Substitutions in an antibody Fv against a DUF2249 domain-containing protein

The target is a DUF2249 domain-containing protein from Actinomycetota: MNQPVEILPTAPQPAEPAGHACGCGGHDDADPVLDVRTIPHAIRHATVFGAFDAIAPGGSLVIVAPHAPRPLLAQLAERAPVDVEYLVEGPDAWHVRITRRTVD

The starting Fv, with heavy (HC) and light (LC) chains each numbered sequentially: VH: QVQLQESGPGLVKPSETLSVTCTVSGGIGGIRSYHWGWIRQPPGKGLEWIGSINYELITYYNPSLKSRVTISVDTSKNQFSLKLSSVTAADTAVYYCARLERRITLGPDPLRSLTITHWGQGTLVTVSS VL: DIQMTQSPSTLSASVGDSVTITCRASQSIYSALAWYQQKPGKAPKLLIYKASTLQSGVPSRFSGSGSGTEFTLTISSLQPDDFATYYCQQETYRPYTFGQGTKLEIK

Predicted structure:
Amino acid sequence: MNQPVEILPTAPQPAEPAGHACGCGGHDDADPVLDVRTIPHAIRHATVFGAFDAIAPGGSLVIVAPHAPRPLLAQLAERAPVDVEYLVEGPDAWHVRITRRTVD
Amino acid sequence: QVQLQESGPGLVKPSETLSVTCTVSGGIGGIRSYHWGWIRQPPGKGLEWIGSINYELITYYNPSLKSRVTISVDTSKNQFSLKLSSVTAADTAVYYCARLERRITLGPDPLRSLTITHWGQGTLVTVSS
Amino acid sequence: DIQMTQSPSTLSASVGDSVTITCRASQSIYSALAWYQQKPGKAPKLLIYKASTLQSGVPSRFSGSGSGTEFTLTISSLQPDDFATYYCQQETYRPYTFGQGTKLEIK
């Protein structure tokens, strides 16, 4: 799995897309999870961008990464305002929930 | 599901050192996967943030207590601890350990925060005098 | 230190009512504010963070709003289980100070 660098020391949980009644208490369990540790480095950021772009405003995506994914988070923030929750902060796997803000 | 449990002597004499240990069980990851904190509540009163320690073992303390407080981690026992030296009756309180989660907003209005997502049950420590 | 002032200190209401608790900061904390519920003899429980985001597992009758210096927690359609003390906490500037609490008593 590929490493990039980090901007933030730190991480979890999956999201569920719209159309699901919010009885799922832990949105964490419902959020889609993308384990980027298995994605070749050359396509890792593009794969995450594609997944992120599919998330509706207010929705969330959980990334599982080998290191704190700071460069990736900075690039996602350029595409849309995001909230980031560090759910697990390593040392072996970083679980980071990224929520696309509904904004305004 | 993570569980936090405080333990330690419930009675401490004035001028001595108060010590409370938090044992962490359950949950994903280990003690080095999170930020941890201590909060206290005098009986019948409000809550006071004492300090925190992150996964790199960097500590942040409430300035009002800074010279008297130490927070440390024992990774092998899955524990973290609070020591508060030179106690007086004013230090009588319920002491809570906590798991903290870092939250960040990125974009035009950036914001960083450290939210208490899980609390221990609390343990009363009385400073007799 | 940022002073956090809650009002009212005590609030009485009936099951089914809606109530609002206010928290005011002595300077802007932007939106980094959390609300906690504490029942007698128990630890606090997180309800809302970032002023308006509901913590997982918290009923949707709880909501929060505000930014800057003034924040509210609203509980619609009160249930018996909502009888507790509520605290706000700012998370912008260390030390992360709490309000003095609001006790919600059912009548």
């Amino acid at each position: 799995m590929n490493q990039p660098v980090e901007i933030l020391p730190t991480a979890p949980q999956p999201a569920e897309p719209a159309g699901h009644a919010c009885g799922c208490g832990g949105h964490d369990d419902a959020d889609p999870v993308l384990d980027v540790r298995t994605i070749p480095h050359a396509i890792r950021h593009a794969t995450v961008f594609g997944a992120f772009d599919a998330i509706a405003p207010g929705g969330s995506l959980v990334i599982v990464a080998p290191h704190a994914p700071r460069p990736l988070l900075a690039q996602l923030a350029e595409r849309a305002p995001v909230d980031v929750e560090y759910l697990v902060e390593g040392p072996d796997a970083w679980h980071v929930r990224i929520t696309r803000r509904t904004v305004d | 599901q993570v569980q936090l449990q405080e333990s330690g002597p419930g009675l401490v004499k004035p001028s001595e050192t108060l010590s409370v240990t938090c044992t962490v069980s359950g949950g994903i990851g280990g003690i080095r996967s999170y930020h941890w904190g201590w909060i206290r509540q005098p009986p019948g009163k409000g809550l006071e943030w004492i300090g925190s320690i992150n996964y790199e073992l960097i500590t942040y303390y409430n300035p009002s207590l800074k010279s008297r407080v130490t927070i440390s981690v024992d990774t092998s026992k899955n524990q973290f601890s609070l020591k508060l030296s030179s106690v007086t009756a004013a230090d009588t309180a319920v002491y809570y350990c906590a798991r903290l989660e870092r939250r960040i907003t990125l974009g035009p209005d950036p914001l960083r925060s450290l939210t208490i997502t899980h609390w221990g049950q609390g343990t009363l420590v009385t400073v007799s005098s | 230190d940022i002073q956090m002032t809650q009002s009212p200190s005590t609030l009485s209401a009936s099951v089914g009512d809606s109530v609002t608790i206010t928290c005011r900061a002595s300077q802007s904390i932007y939106s980094a504010l959390a609300w906690y519920q504490q029942k007698p003899g128990k630890a606090p429980k997180l309800l809302i963070y970032k002023a308006s985001t509901l913590q997982s597992g918290v009923p949707s009758r709880f909501s929060g709003s505000g930014s800057g210096t003034e924040f509210t927690l609203t509980i619609s359609s009160l249930q018996p289980d909502d009888f507790a003390t509520y605290y706000c906490q700012q998370e912008t500037y260390r030390p992360y100070t709490f309000g003095q609490g609001t006790k919600l008593e059912i009548k």

All structures and binding effects described here come from computation, not measurement.

The first step combines HC p.Ile104Thr and p.Gly107Leu in CDR-H3. Ile104 pairs its backbone with target Val84 and rests against Tyr86, while Gly107 grazes target Ala77. For this variant, binding probably deteriorates. No reliable pose emerges. A polar threonine may suit this nonpolar spot poorly, or leucine may crowd the loop. The starting design remains the reference.

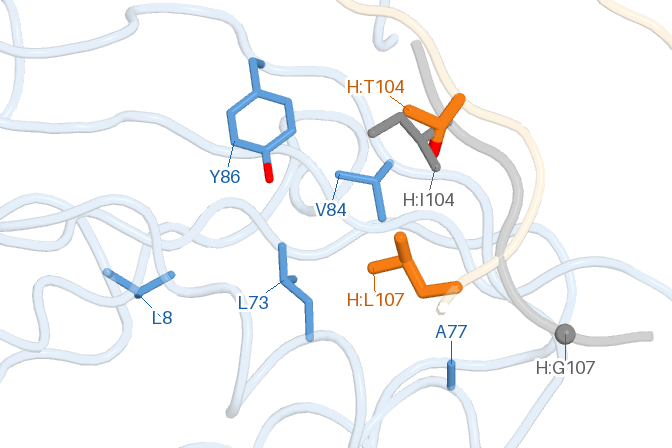
HC p.Ile104Thr and p.Gly107Leu near target Ala77, Val84 and Tyr86, with old side chains gray, new ones orange and target residues blue. Here and below, any dashes link polar atoms that lie close in one sampled model; the text goes by what most predictions agree on, which may be fewer bonds.

Next, the binder is changed by HC p.Arg103Tyr and p.Gly107Phe. Arg103 lies against target Glu85 and forms a salt bridge with it. What follows for predicted binding is impairment. The variant cannot be placed with confidence and is dropped. Two aromatic rings may be too much for this stretch of loop, though their effects cannot be separated.

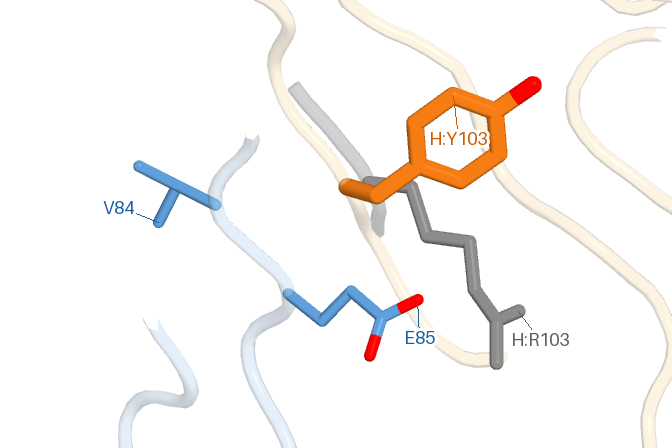
HC p.Arg103Tyr beside target Val84 and Glu85.

HC Arg102 pairs backbones with target Tyr86, packs against it and forms a salt bridge with Glu89. Assuming the binder acquires HC p.Arg102Leu and p.Gly107Pro, the complex is expected to be less stable. Its geometry is uncertain, and the reference stands. Leucine lacks arginine's reach and charge, and proline restricts a backbone that glycine leaves free, so either could be responsible.

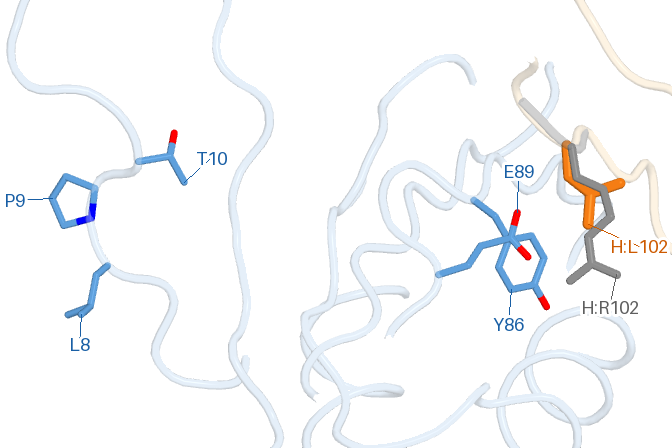
HC p.Arg102Leu with target Tyr86 and Glu89.

The following step pairs HC p.Thr105Ser with p.Pro108Asp. Thr105 hydrogen-bonds to target Asp83 and leans on target Arg101, and Pro108 sits against target Pro81. Binding probably improves, and this variant becomes the reference. Ser105 keeps the bond to Asp83, while Asp108 keeps the Pro81 contact and adds a hydrogen bond from its backbone to target Arg101. A more flexible loop with an acid near that arginine plausibly fits better, but neither substitution is tested alone.

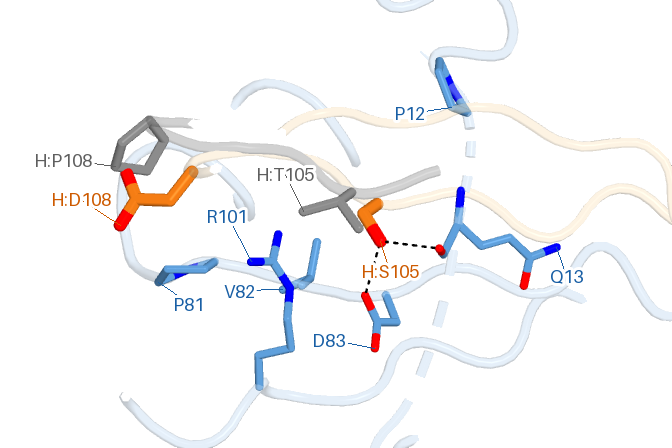
HC p.Thr105Ser and p.Pro108Asp with target Pro81, Asp83 and Arg101.

HC p.Ser33Gln and p.Leu106Tyr come next. Ser33, in CDR-H1, hydrogen-bonds to the backbones of target Glu89 and Gly90. Leu106 nestles among target Leu73, Ala77, Val82 and Val84, and its backbone bonds to target Val82 and Arg101. The predicted result is severe impairment. No dependable pose is found, and the pair is discarded. Both replacements are larger, and either may overfill a close-fitting site.

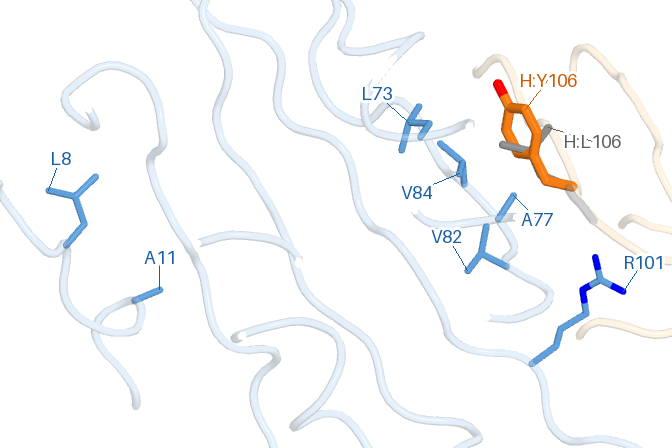
HC p.Leu106Tyr among target Leu73, Ala77, Val82 and Val84.

HC p.Leu106Phe is tried with p.Gly107Leu, changing the same leucine and the glycine that now skims target Ala77, Pro81 and Arg101. The complex is expected to be much less stable. The model settles on no clear arrangement, and the reference is kept. Phenylalanine retains the hydrophobic character, which suggests a problem of size or shape at one or both positions.

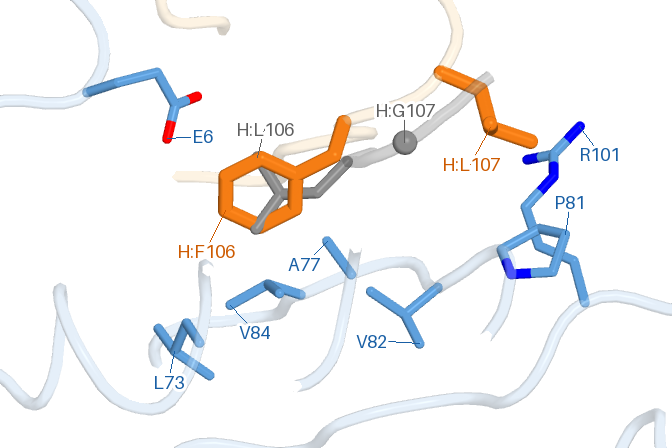
HC p.Leu106Phe and p.Gly107Leu near target Leu73, Ala77, Pro81 and Val82.

HC His35 hydrogen-bonds to target Glu89, whereas HC Leu111 has no lasting target contact. For the p.His35Lys and p.Leu111Pro variant, binding probably deteriorates sharply. Lys35 forms a salt bridge with Glu89, and HC Asp108 trades its backbone bond to target Arg101 for another. However, HC Glu101 now sits near target Glu85, and LC Lys50 near target Arg101. These like-charge pairs, or a loop distorted by proline, may outweigh the new bridges. Neither substitution is retained.

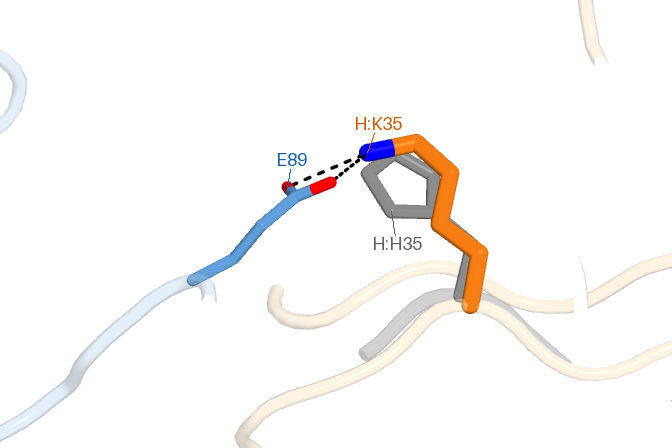
HC p.His35Lys facing target Glu89.

The binder is then changed by HC p.Leu106Ala and LC p.Ser56Phe. Leu106 occupies the target's nonpolar patch around Leu73, while Ser56, in CDR-L2, makes no consistent contact. What follows for modelled binding is a large impairment, and the pair is dropped. The pose is unresolved. Alanine would leave the patch mostly uncovered, a likely cause, although the LC substitution could contribute.

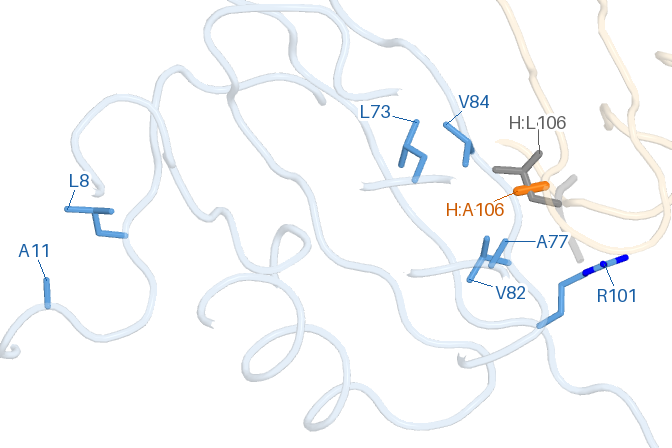
HC p.Leu106Ala with target Leu73, Ala77, Val82 and Val84.

HC Glu101 only brushes target Tyr86. HC Arg102 holds target Tyr86 and Glu89, despite lying near the like-charged target Arg70. With p.Glu101Gly and p.Arg102Lys, the complex is predicted to be far less stable. No trustworthy pose results, and the reference stays. Lysine preserves the charge but not arginine's flat, multiply hydrogen-bonding tip, and glycine may loosen the base of the loop.

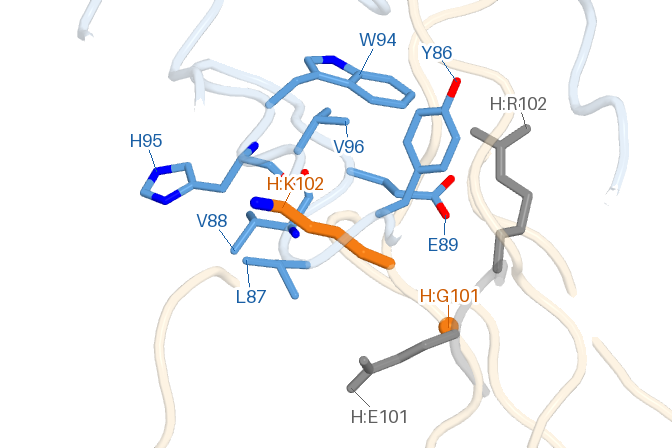
HC p.Glu101Gly and p.Arg102Lys near target Tyr86 and Glu89, with the variant laid onto the earlier design's pose.

HC p.Leu111Val and p.Ser113Asn alter two CDR-H3 residues that have no steady hold on the target. Binding probably deteriorates, so neither is kept. The new residues make no steady contact either, but LC Tyr49 loses its hydrogen bond to target Glu85. The contacts explain little here, and an indirect effect on loop shape is possible.

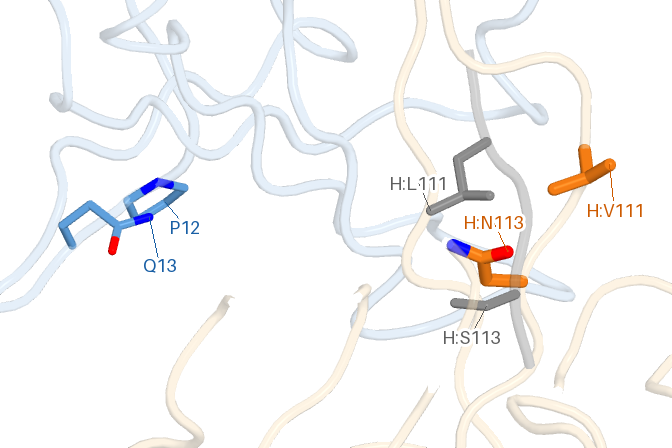
HC p.Leu111Val and p.Ser113Asn, shown with target Pro12 and Gln13.

The next step brings HC p.Tyr55Leu and p.Arg112Trp. Tyr55, in CDR-H2, hydrogen-bonds to target Arg70 and packs against Glu89 and Trp94, while Arg112 has no regular partner. The computed effect is impairment, and the reference is unchanged. Leu55 touches only Glu89, Trp112 finds no partner, and HC His35 loses its bond to Glu89. New packing by HC Tyr34 on target Leu87 and HC Arg102 on Glu89 apparently fails to compensate. Target Trp94 may prefer a ring as its neighbour.

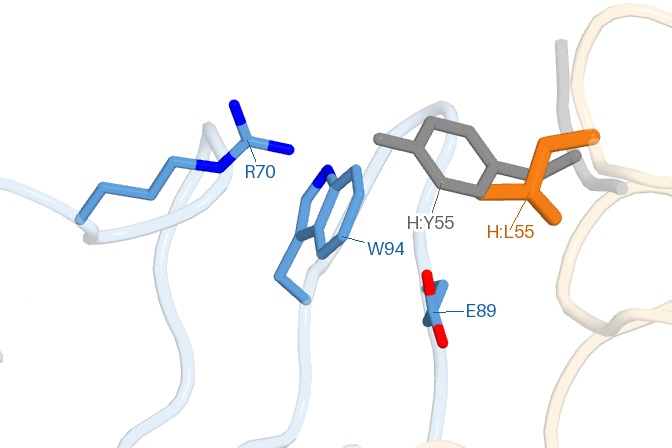
HC p.Tyr55Leu with target Arg70, Glu89 and Trp94.

HC p.Tyr55His changes that same tyrosine, together with p.Ile104Val, where isoleucine both pairs backbones with target Val84 and packs against it. Assuming the binder acquires both, the complex is expected to be much more stable. This is the new reference. The pose shifts, and His55 hydrogen-bonds to target Glu89 while still lying against it and Trp94. Val104 retains only the backbone pairing. Elsewhere, HC Leu106 leaves target Val84, LC Tyr49 releases target Glu85, and like charges approach target Glu85 and Arg101. The contacts hardly account for so large a gain, but two smaller side chains may let the binder seat better.

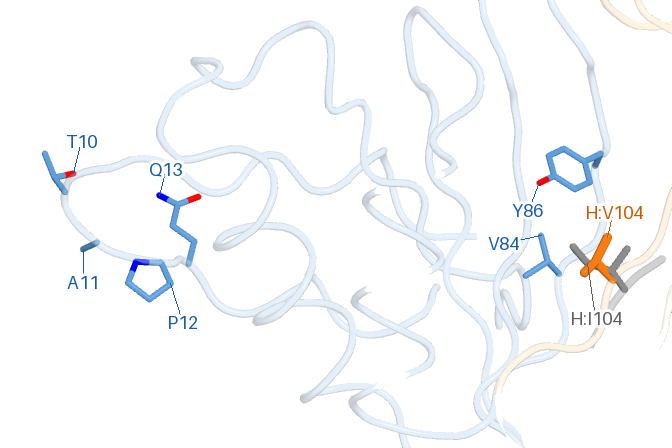
HC p.Ile104Val beside target Val84 and Tyr86.

HC Tyr34 rests on target Val88, and HC Glu101 is close to the similarly charged target Glu85. For the p.Tyr34His and p.Glu101Arg variant, binding probably improves, and it takes over as the reference. The pose moves again. His34 keeps the Val88 contact and hydrogen-bonds to the backbone of target Leu87. HC Arg101 lies across target Glu85 and Leu87 and forms a salt bridge with Glu85, though it also nears target Arg97. HC His55 loses its bond to Glu89. Relief of the acid–acid repulsion and the new bond from His34 are both plausible contributors.

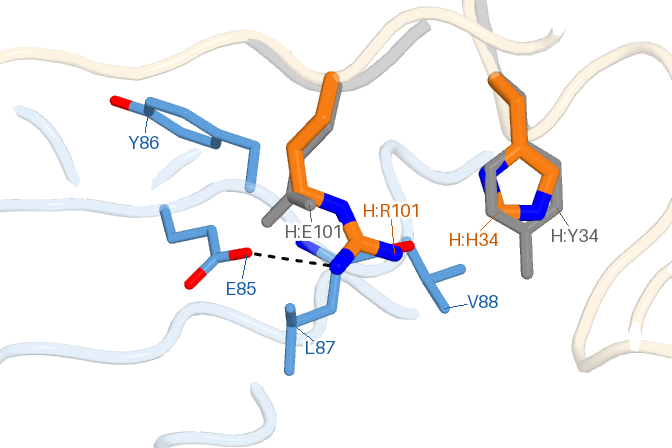
HC p.Tyr34His and p.Glu101Arg with target Glu85, Leu87 and Val88.

The binder is next changed by HC p.Arg32Lys and p.Ser105Arg. Arg32 lightly touches target Glu89, Gly90 and Pro91, and Ser105 hydrogen-bonds to target Asp83. What follows for predicted binding is essentially no net effect, so the reference stays. Lys32 makes the same faint contacts. Arg105 forms a salt bridge with Asp83 but also presses against the positive target Arg101, so attraction and repulsion may cancel.

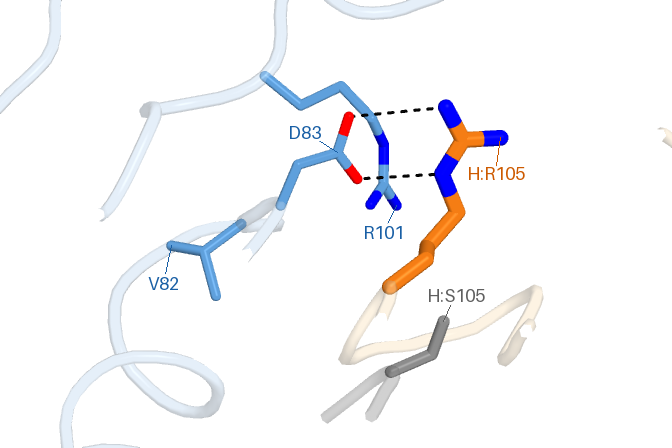
HC p.Ser105Arg with target Asp83 and Arg101.

HC p.Arg32Gly and p.Arg101Ile remove the arginine at the edge of the interface and the one bridging to target Glu85. The complex is expected to be about as stable as before, and the pair is not adopted. Gly32 and Ile101 make only glancing contacts, while HC His55 regains its bond to target Glu89 and HC Arg99 bonds to the backbone of target Leu87. The salt bridge from HC position 101 thus seems dispensable, and being rid of the original acid may matter more.

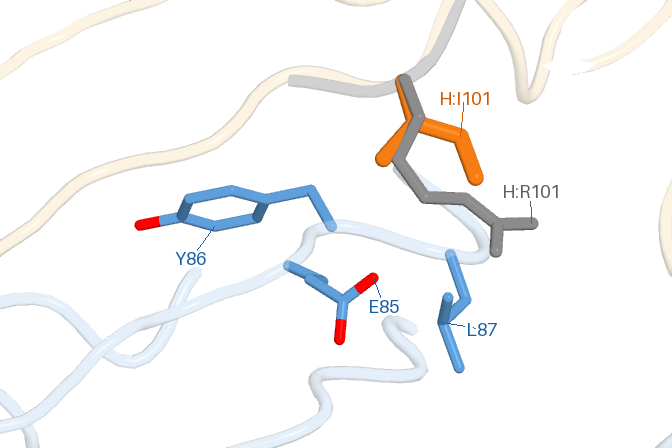
HC p.Arg101Ile near target Glu85, Tyr86 and Leu87, with the old binder laid onto the new pose.

HC p.Ser33Thr and p.Gly107Asn replace the serine bonded to target Glu89 and Gly90 and the glycine that grazes target Ala77 and Arg101. Binding probably deteriorates greatly, and both are rejected. Thr33 keeps the Glu89 pairing and touches target Val88, but loses the Gly90 bond. Asn107 bonds to the backbone of target Ala77 and packs against it and Pro81. Meanwhile HC His34 leaves Val88, and HC Asp108 exchanges its Pro81 contact and backbone bond for a salt bridge with target Arg101. The added bulk seems to displace neighbours from better positions.

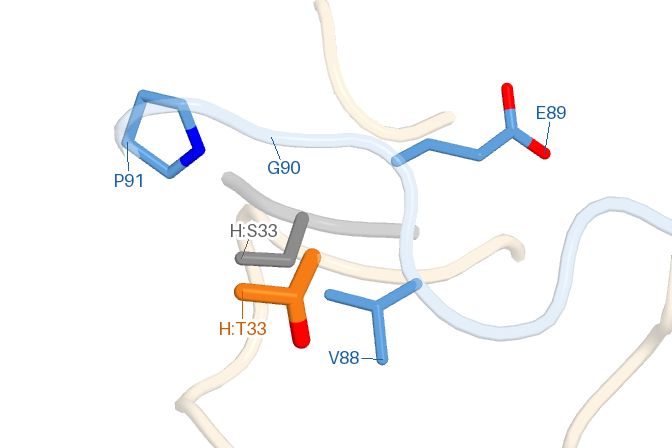
HC p.Ser33Thr with target Val88, Glu89 and Gly90.

HC p.Leu106Val and p.Gly107Glu change the leucine covering target Leu73, Ala77 and Val82 and the adjacent glycine. The modelled consequence is impairment, and the reference holds. Val106 keeps its backbone bonds but no longer reaches Leu73. Glu107 forms a salt bridge with target Arg101, while HC Asp108 loses its hold on that arginine and on target Pro81. The new charge pair apparently does not repay the lost contacts.

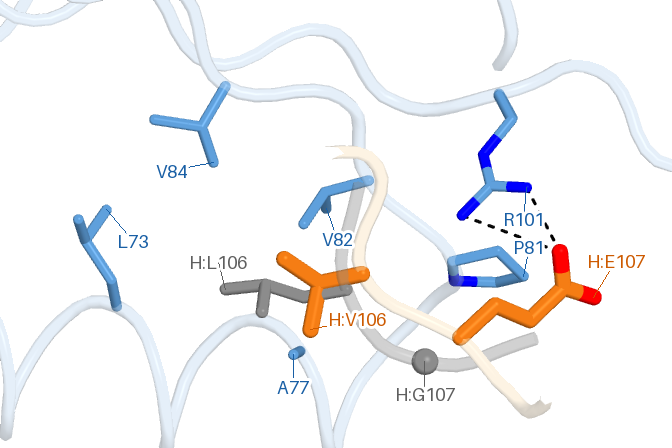
HC p.Leu106Val and p.Gly107Glu with target Leu73, Ala77, Val82 and Arg101.

HC Ile28 packs against target Val88, and HC Arg103 has its salt bridge with target Glu85. Assuming the binder acquires p.Ile28Val and p.Arg103Gln, the complex is predicted to be roughly as stable as before. Both new residues keep the packing, and LC Tyr49 recovers its hydrogen bond to Glu85. With HC Arg101 also beside that acid, a neutral polar residue seems enough at 103. The reference is unchanged.

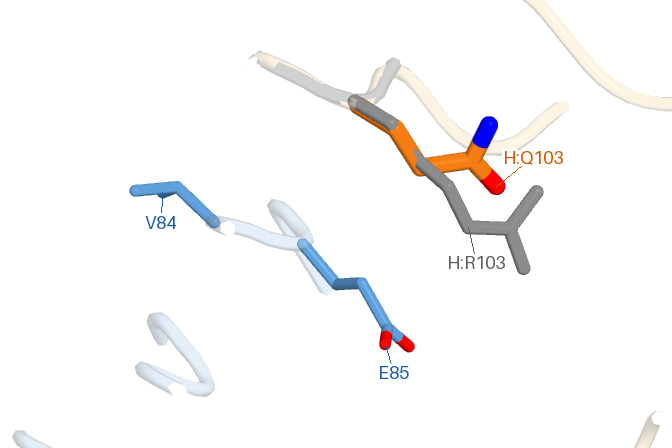
HC p.Ile28Val's partner substitution, HC p.Arg103Gln, beside target Val84 and Glu85.

The best design overall carries HC p.Tyr34His, p.Tyr55His, p.Glu101Arg, p.Ile104Val, p.Thr105Ser and p.Pro108Asp, with LC unchanged. It is predicted to bind far better than the starting design, through a confidently modelled interface. Its sequence is: VH: QVQLQESGPGLVKPSETLSVTCTVSGGIGGIRSHHWGWIRQPPGKGLEWIGSINHELITYYNPSLKSRVTISVDTSKNQFSLKLSSVTAADTAVYYCARLRRRVSLGDDPLRSLTITHWGQGTLVTVSS VL: DIQMTQSPSTLSASVGDSVTITCRASQSIYSALAWYQQKPGKAPKLLIYKASTLQSGVPSRFSGSGSGTEFTLTISSLQPDDFATYYCQQETYRPYTFGQGTKLEIK

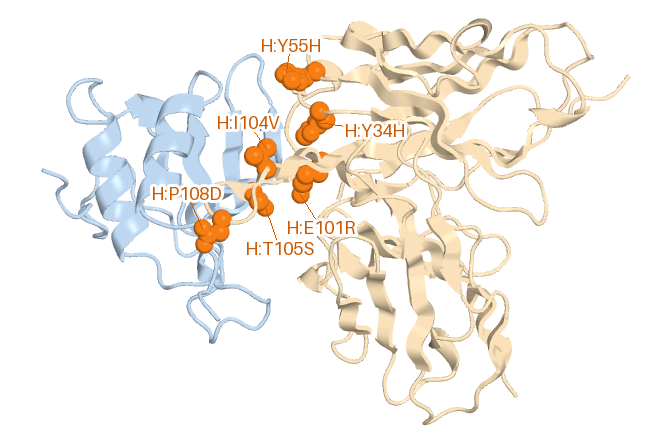
The final complex, with the target pale blue, the binder pale orange and side chains that differ from the start as orange spheres.

The predictions favor a binder that follows the target's Val82 to Glu89 stretch backbone to backbone, with HC 106, 104, 102 and 33 pairing with target Val82, Val84, Tyr86 and Glu89 respectively. The preferred side chains are leucine at HC 106 for the target's Leu73, Ala77 and Val82 patch, valine at 104, arginine at 102 and serine at 33. The best design also has histidines at HC 34, 35 and 55 along target Leu87 to Glu89 and Trp94, and serine at 105 and aspartate at 108 near target Asp83 and Arg101. HC 28, 32, 103 and 105 tolerate some variation, and 101 accepts arginine or isoleucine.

Since every step changes two residues, these single-position preferences are inferences. The predictions argue against an acid facing target Glu85, against resizing HC Leu106 or enlarging HC Ser33, and against replacing HC Gly107, as every such replacement belongs to a variant with weaker computed binding. They also give little reward for extra salt bridges that bring like charges together or displace existing packing and backbone bonds.